# Designing a minibinder against a putative bacteriocin transport accessory protein

Target, a putative bacteriocin transport accessory protein from Bacillota (possibly one domain of it): MKKFLLILLSLTLCACQTQTKSTTSTSKKACDVTSEEKTCNTKDDTKTNFNEISFDEAIQYFTQEKSDVLYFGFSSCPWCKEAKPILKKVAKENGIDIQYVKVRDEEKNRLYTDEQKAIIEPYIQDYMSNNDEGVLTLYVPLVLVVKDGKVVDGHEGTLESHDATERKMTDDEKKELTKIYTKLMSEAN

Starting binder: MTEEERALLARLLRRAANGSEPGPGYSPRDRAVLRKTPEGRELLRRYRERRARTGATTPPAYPA

Predicted structure:
């Protein structure tokens, strides 16, 4: 119960040591740094590096020749659940903001139309795959590095060795996906 | 197209001509390079048709 008082007394003695200006008192600096350190550290850690955008806003990156990193996914996607935390960590470590294109709601209803797909398809088709019926399909998670309205690199899905309906990624697979996303983030700069 | 991309294209076309196409498929980067020429686009078309006909696996991803 009284342990806090002993610690506080020790800290105050240390603070007095920093105020011991030498005998050369003619050059004074206005120092107000000691109390400000305690308030600054917590506020910067609350920022997210994912900004949710609409499918139309994603299309505008191509039609308006914009540059950014786009991530297509949704919350109940089994592959996205494993990939998104890795992407988020890598993007944060590299100071990259991600534009998150949510493609389905929590009930898995599409949040884009066939017309919107037809518009974006010419720009991103190299990062799409045929479904079982041979129809070119947008698969998620999808990460695209866009520069001046063109996809310069990207990654579809997790890994060819991984089926999220059967198991989670191994540590080695997570390391490989981390490496892939790290290369993408380096190209985004 | 860069020198590295042209070298990659040449390798991919040679492998396909020799029947040595990748079992798991062409990567997005391989596909991006292949699409830059008529020969590469035709290779991709044939590969996709073979996958569709044989019931080949979808990518490790969910259909959006």

All structures and binding effects here were model predictions, and experiments might show something different.

## The binder's tail and its supporting helices

The first variant made the swap A61Q in the binder's C-terminal tail, where Ala61 rested against the target's Tyr139 and Val140. With glutamine there, the binder was predicted to grip more loosely than the starting design. The variant could not be placed reliably on the target. A likely reading was that alanine's methyl group fitted a space too tight for a longer, polar side chain.

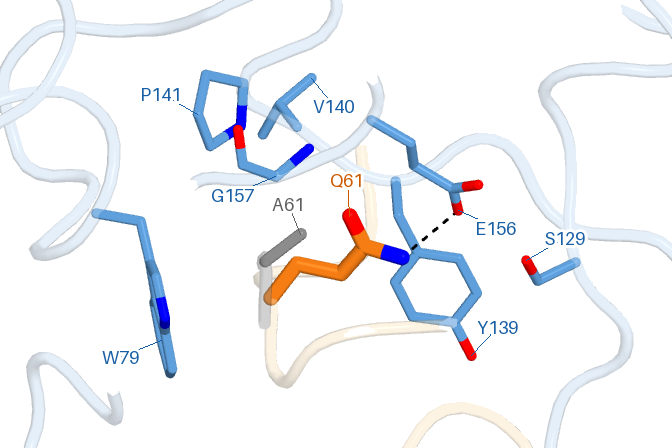
The A61Q swap near the target's Tyr139 and Val140, with the old side chain in gray, the new one in orange and target residues in blue. These views use one predicted model apiece and draw its polar contacts as dashes; only those that persist from model to model count as bonds in the text.

Further along the tail came P63E. The binder's Pro63 lay against the target's Tyr139, and its backbone hydrogen-bonded to the target's Arg104. This swap left predicted binding about as it was. Glu63 kept those contacts, hydrogen-bonded to the target's Asn131 and touched Thr137, but the pose shifted and the binder's Ala64 stopped packing against the target's Tyr112. Gains and losses may have cancelled, and the starting design remained the current lead.

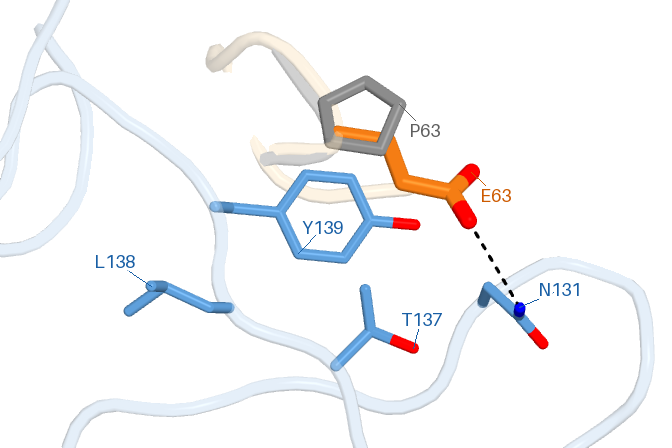
The P63E swap with the target's Asn131, Thr137 and Tyr139.

A52I changed a residue in the binder's helix 3 that had no lasting contact with the target. The modelled effect on binding was close to nil, and the swap was not kept. Although the pose moved, Ile52 also stayed clear of the target, so its extra hydrophobic surface presumably had nothing to bury itself against.

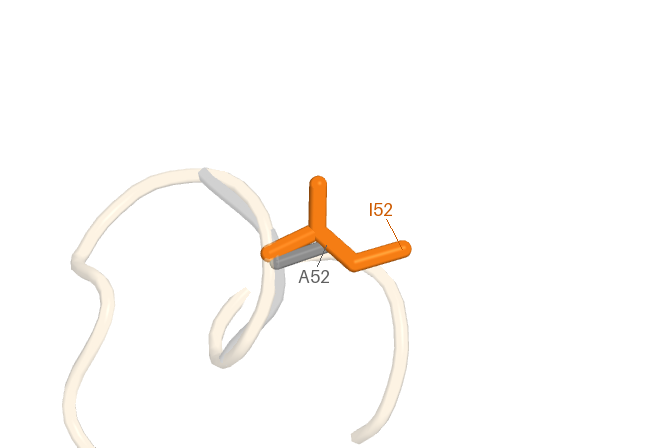
The A52I swap, with the old binder laid onto the new pose and no target residue close enough to draw.

A61F returned to the binder alanine beside the target's Tyr139 and Val140. Once phenylalanine was in place, the expected grip was looser than the current lead's, and no dependable bound arrangement emerged. An aromatic ring can pack well against tyrosine and valine, but only if it has room. Since polar and hydrophobic replacements had both fallen short, size seemed the likelier problem.

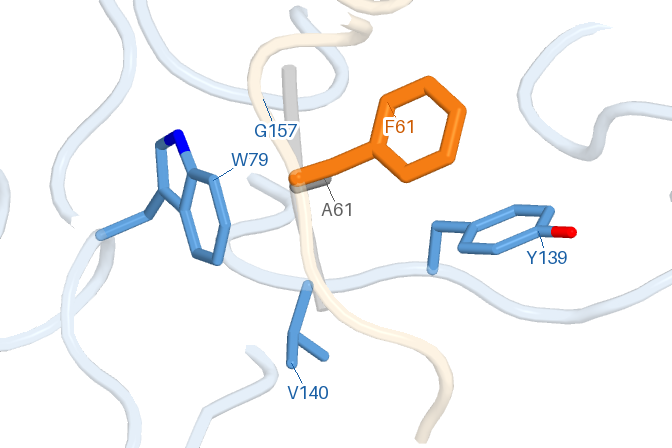
The A61F swap among the target's Trp79, Tyr139 and Val140.

Next door, Y62W replaced a binder tyrosine that nestled against the target's Phe74, Pro78 and Trp79 and shared a backbone hydrogen bond with Val140. The swap weakened predicted binding, and the binder's position became uncertain. Tryptophan's wider, fused rings may have overfilled this hydrophobic site and disturbed the backbone pairing beside it.

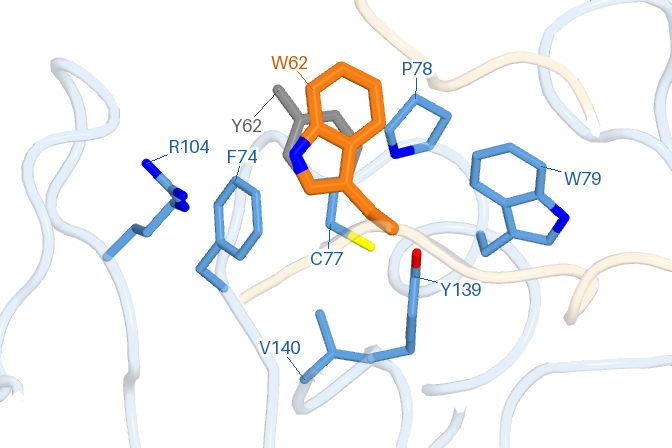
The Y62W swap near the target's Phe74, Pro78, Trp79 and Val140.

A61R put a long, positively charged side chain in place of the binder's methyl group next to the target's Tyr139 and Val140. Binding was predicted to be compromised, again without a trustworthy pose. The target's acidic Glu156 lay nearby but apparently offered no rescue. Glutamine, phenylalanine and arginine differ greatly in chemistry, yet all are much larger than alanine, which pointed to crowding as the common cause.

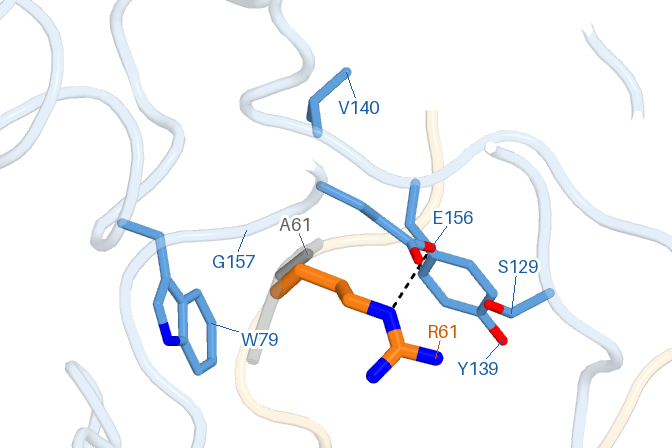
The A61R swap with the target's Tyr139, Val140 and Glu156.

The next variant combined R31Y, A32L and A64L. The binder's Arg31 and Ala32, in helix 2, had no stable contact with the target. Its terminal Ala64, however, was tucked against the target's Val103, Tyr112, Leu138 and Val140, with its backbone hydrogen-bonded to Arg104, Arg110, Tyr112 and Leu138.

With these swaps, the computed grip was looser than the current lead's, and the complex had no well-defined arrangement. Leucine could have crowded the enclosed end of the tail, but the helix changes could also have disturbed the fold. No swap could be blamed individually, and the starting design stayed the current lead.

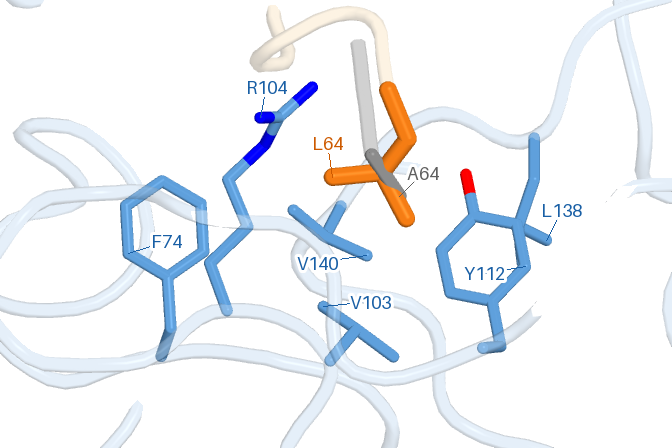
The A64L swap near the target's Val103, Arg104, Tyr112 and Leu138.

## Across the binder's helices and loops

N18R, P59R and P60T were made together. The binder's Asn18, in helix 1, made no sustained contact with the target. In the tail, Pro59 leaned on the target's Ser129, Tyr139 and Glu156, while Pro60 touched Leu159 and used its backbone to hydrogen-bond with Trp79 and Thr158. The combination strengthened predicted binding and became the current lead.

The binder settled into a shifted pose. Its Arg18 hydrogen-bonded to the backbone of the target's Asp126 and packed against Tyr127. Arg59 lay against the target's Trp79 and hydrogen-bonded to it through its own backbone. Thr60 preserved the pairing with Thr158 and touched Leu159 and Glu160, while the binder's Tyr62 lost touch with Pro78.

Other helix 1 residues engaged as well: Arg11 touched the target's Asp126, Arg14 formed a salt bridge with it, and Arg15 hydrogen-bonded to the backbone of Met128. An arginine-rich face plausibly suited this acidic loop, and removing the rigid prolines may have let the tail adjust. The gain could only be credited to the set.

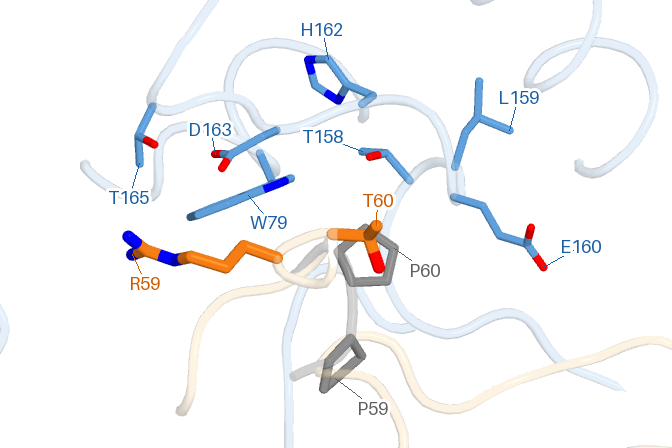
The P60T and P59R swaps near the target's Trp79, Thr158, Leu159 and Glu160.

P24R altered the loop after the binder's helix 1, where Pro24 now sat against the target's Ser129 and Tyr139. The prediction was for severely compromised binding, with no credible placement on the target. Proline both restricts the backbone and offers a compact packing surface. A long, flexible arginine probably supplied neither.

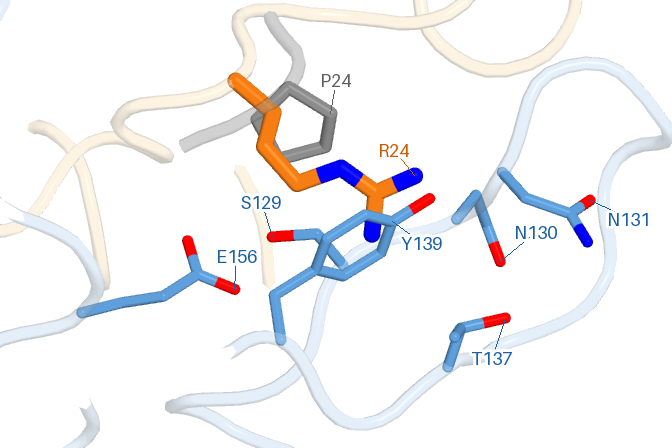
The P24R variant laid onto the earlier design's pose, with the target's Ser129, Tyr139 and Glu156.

R48E reversed a charge in the binder's helix 3, at a position with no persistent target contact. With this swap, the binder was predicted to grip more tightly, and the variant became the current lead. Glu48 did not engage the target either, although the binder's Tyr62 gained packing against the target's Arg104. The contacts did not readily explain the gain. One possibility was that glutamate eased repulsion within an arginine-rich helix.

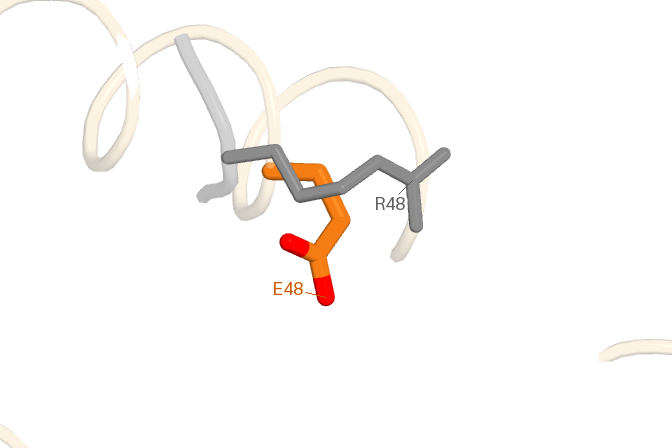
The R48E swap, with no target residue close enough to draw.

R15Y replaced a binder arginine in helix 1 that hydrogen-bonded to the target's Ser129 and the backbone of Met128, and formed a salt bridge with Glu156. The swap greatly weakened computed binding, leaving no settled pose. Arginine's charged tip can donate hydrogen bonds in several directions at once. Tyrosine, neutral and stiffer, was unlikely to hold that network together.

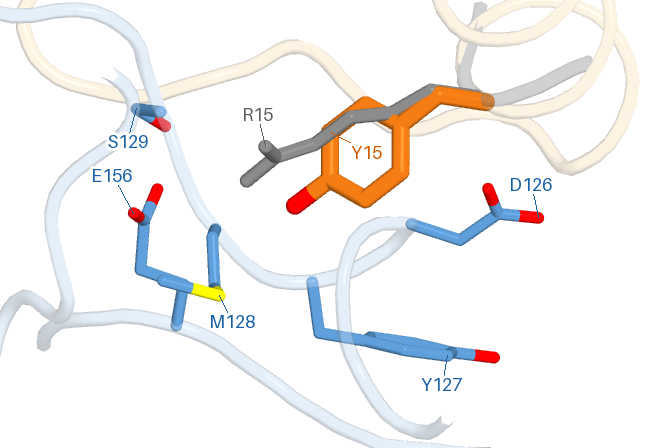
The R15Y variant laid onto the earlier design's pose, with the target's Met128, Ser129 and Glu156.

## Beside the target's Trp79 and Glu160

Y62I revisited the binder's tail. In the current lead, Tyr62 touched the target's Phe74, Trp79 and Arg104 and paired with the backbone of Val140. Binding was predicted to improve, and the swap was carried forward.

Ile62 retained Phe74, Trp79 and the backbone pairing, and touched Cys77 in place of Arg104. The binder's Pro63 gave up its hydrogen bond to Arg104, and Ala64 its packing against Val140. Taken with the tryptophan result, this suggested that the site preferred a compact hydrophobic group to a large ring. Isoleucine's branched shape also tends to favor an extended backbone, which may have suited the pairing.

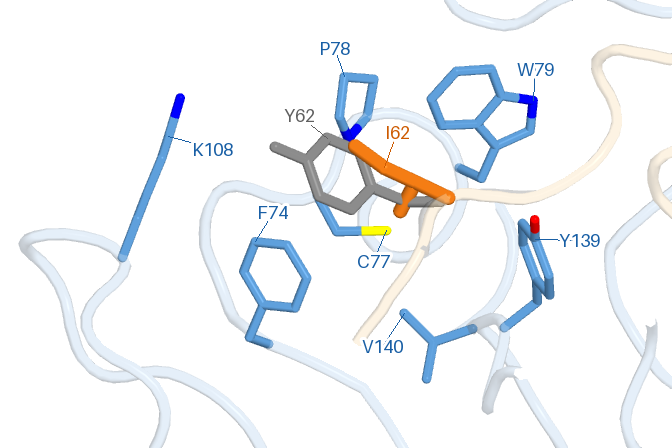
The Y62I swap with the target's Phe74, Cys77, Trp79 and Val140.

E21S changed a binder loop residue whose negative charge sat close to the target's Glu160. With serine there, the modelled grip was tighter, and this variant became the current lead. Ser21 hydrogen-bonded to Glu160, so the swap probably helped by turning a repulsion into an attraction. The binder's Tyr47 also came to rest against Glu160, while its Ala56 and Thr57 lost their contacts with that residue.

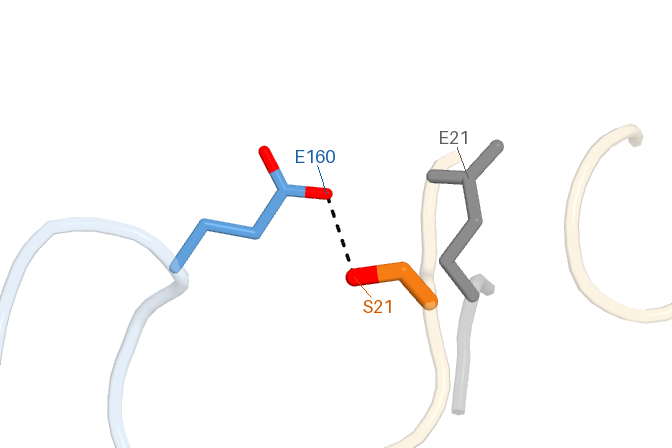
The E21S swap beside the target's Glu160.

## Helix 1 and the target's Asp126

R18A trimmed the binder arginine that hydrogen-bonded to the backbone of the target's Asp126 and lay against Tyr127. The swap weakened predicted binding and was not kept. Ala18 made no lasting contact, presumably because it was too short to reach. This showed that Arg18, first introduced as part of a set, contributed to the current lead's predicted binding in its own right.

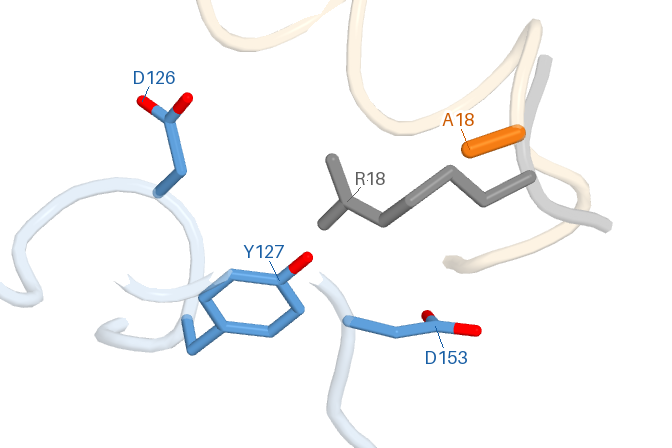
The R18A swap near the target's Asp126 and Tyr127.

R14H replaced the binder arginine that formed a salt bridge with the target's Asp126. Binding was predicted to be badly compromised. His14 did not hold on to the target, and the binder's Arg15 and Arg18 also lost their hydrogen bonds to the Asp126 backbone. Histidine is shorter and mostly uncharged at neutral pH, so it probably could not replace a salt bridge that had steadied its neighbors too.

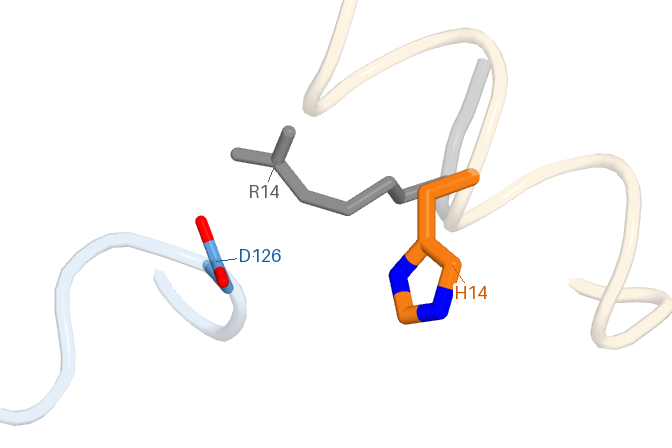
The R14H swap beside the target's Asp126.

## The interface as a whole

The best design carried N18R, E21S, R48E, P59R, P60T and Y62I. It had a confidently modelled interface and was predicted to bind far better than the starting design.

Final binder: MTEEERALLARLLRRAARGSSPGPGYSPRDRAVLRKTPEGRELLRRYEERRARTGATTRTAIPA

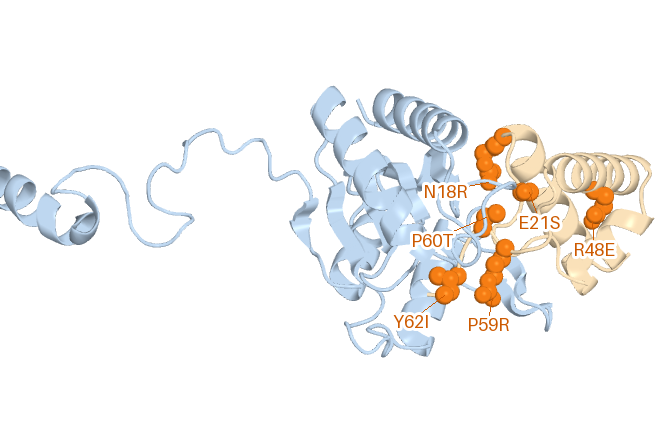
The whole final complex, with the target in pale blue, the binder in pale orange and side chains that differ from the start as orange spheres.

The predictions favored a binder that held this target with both a charged helix and an extended tail. On helix 1, they favored arginine at positions 14, 15 and 18, long enough to reach the target's Asp126, Glu156 and nearby backbone. In the following loop, they favored a small, neutral hydrogen-bonding residue at 21, facing the target's Glu160, and proline at 24 against Ser129 and Tyr139.

In the tail, binder positions 60, 62 and 64 paired through their backbones with the target's Thr158, Val140 and Leu138. The preferred side chains were alanine at 61 and a compact hydrophobe at 62, while 63 accepted proline or glutamate. Arg59, Thr60 and Ala64 were supported only by combined swaps, and Glu48 was favored without touching the target. The predictions argued against bulk at 61, a larger ring at 62, negative charge at 21, and giving up Pro24 or the arginines at 14, 15 and 18.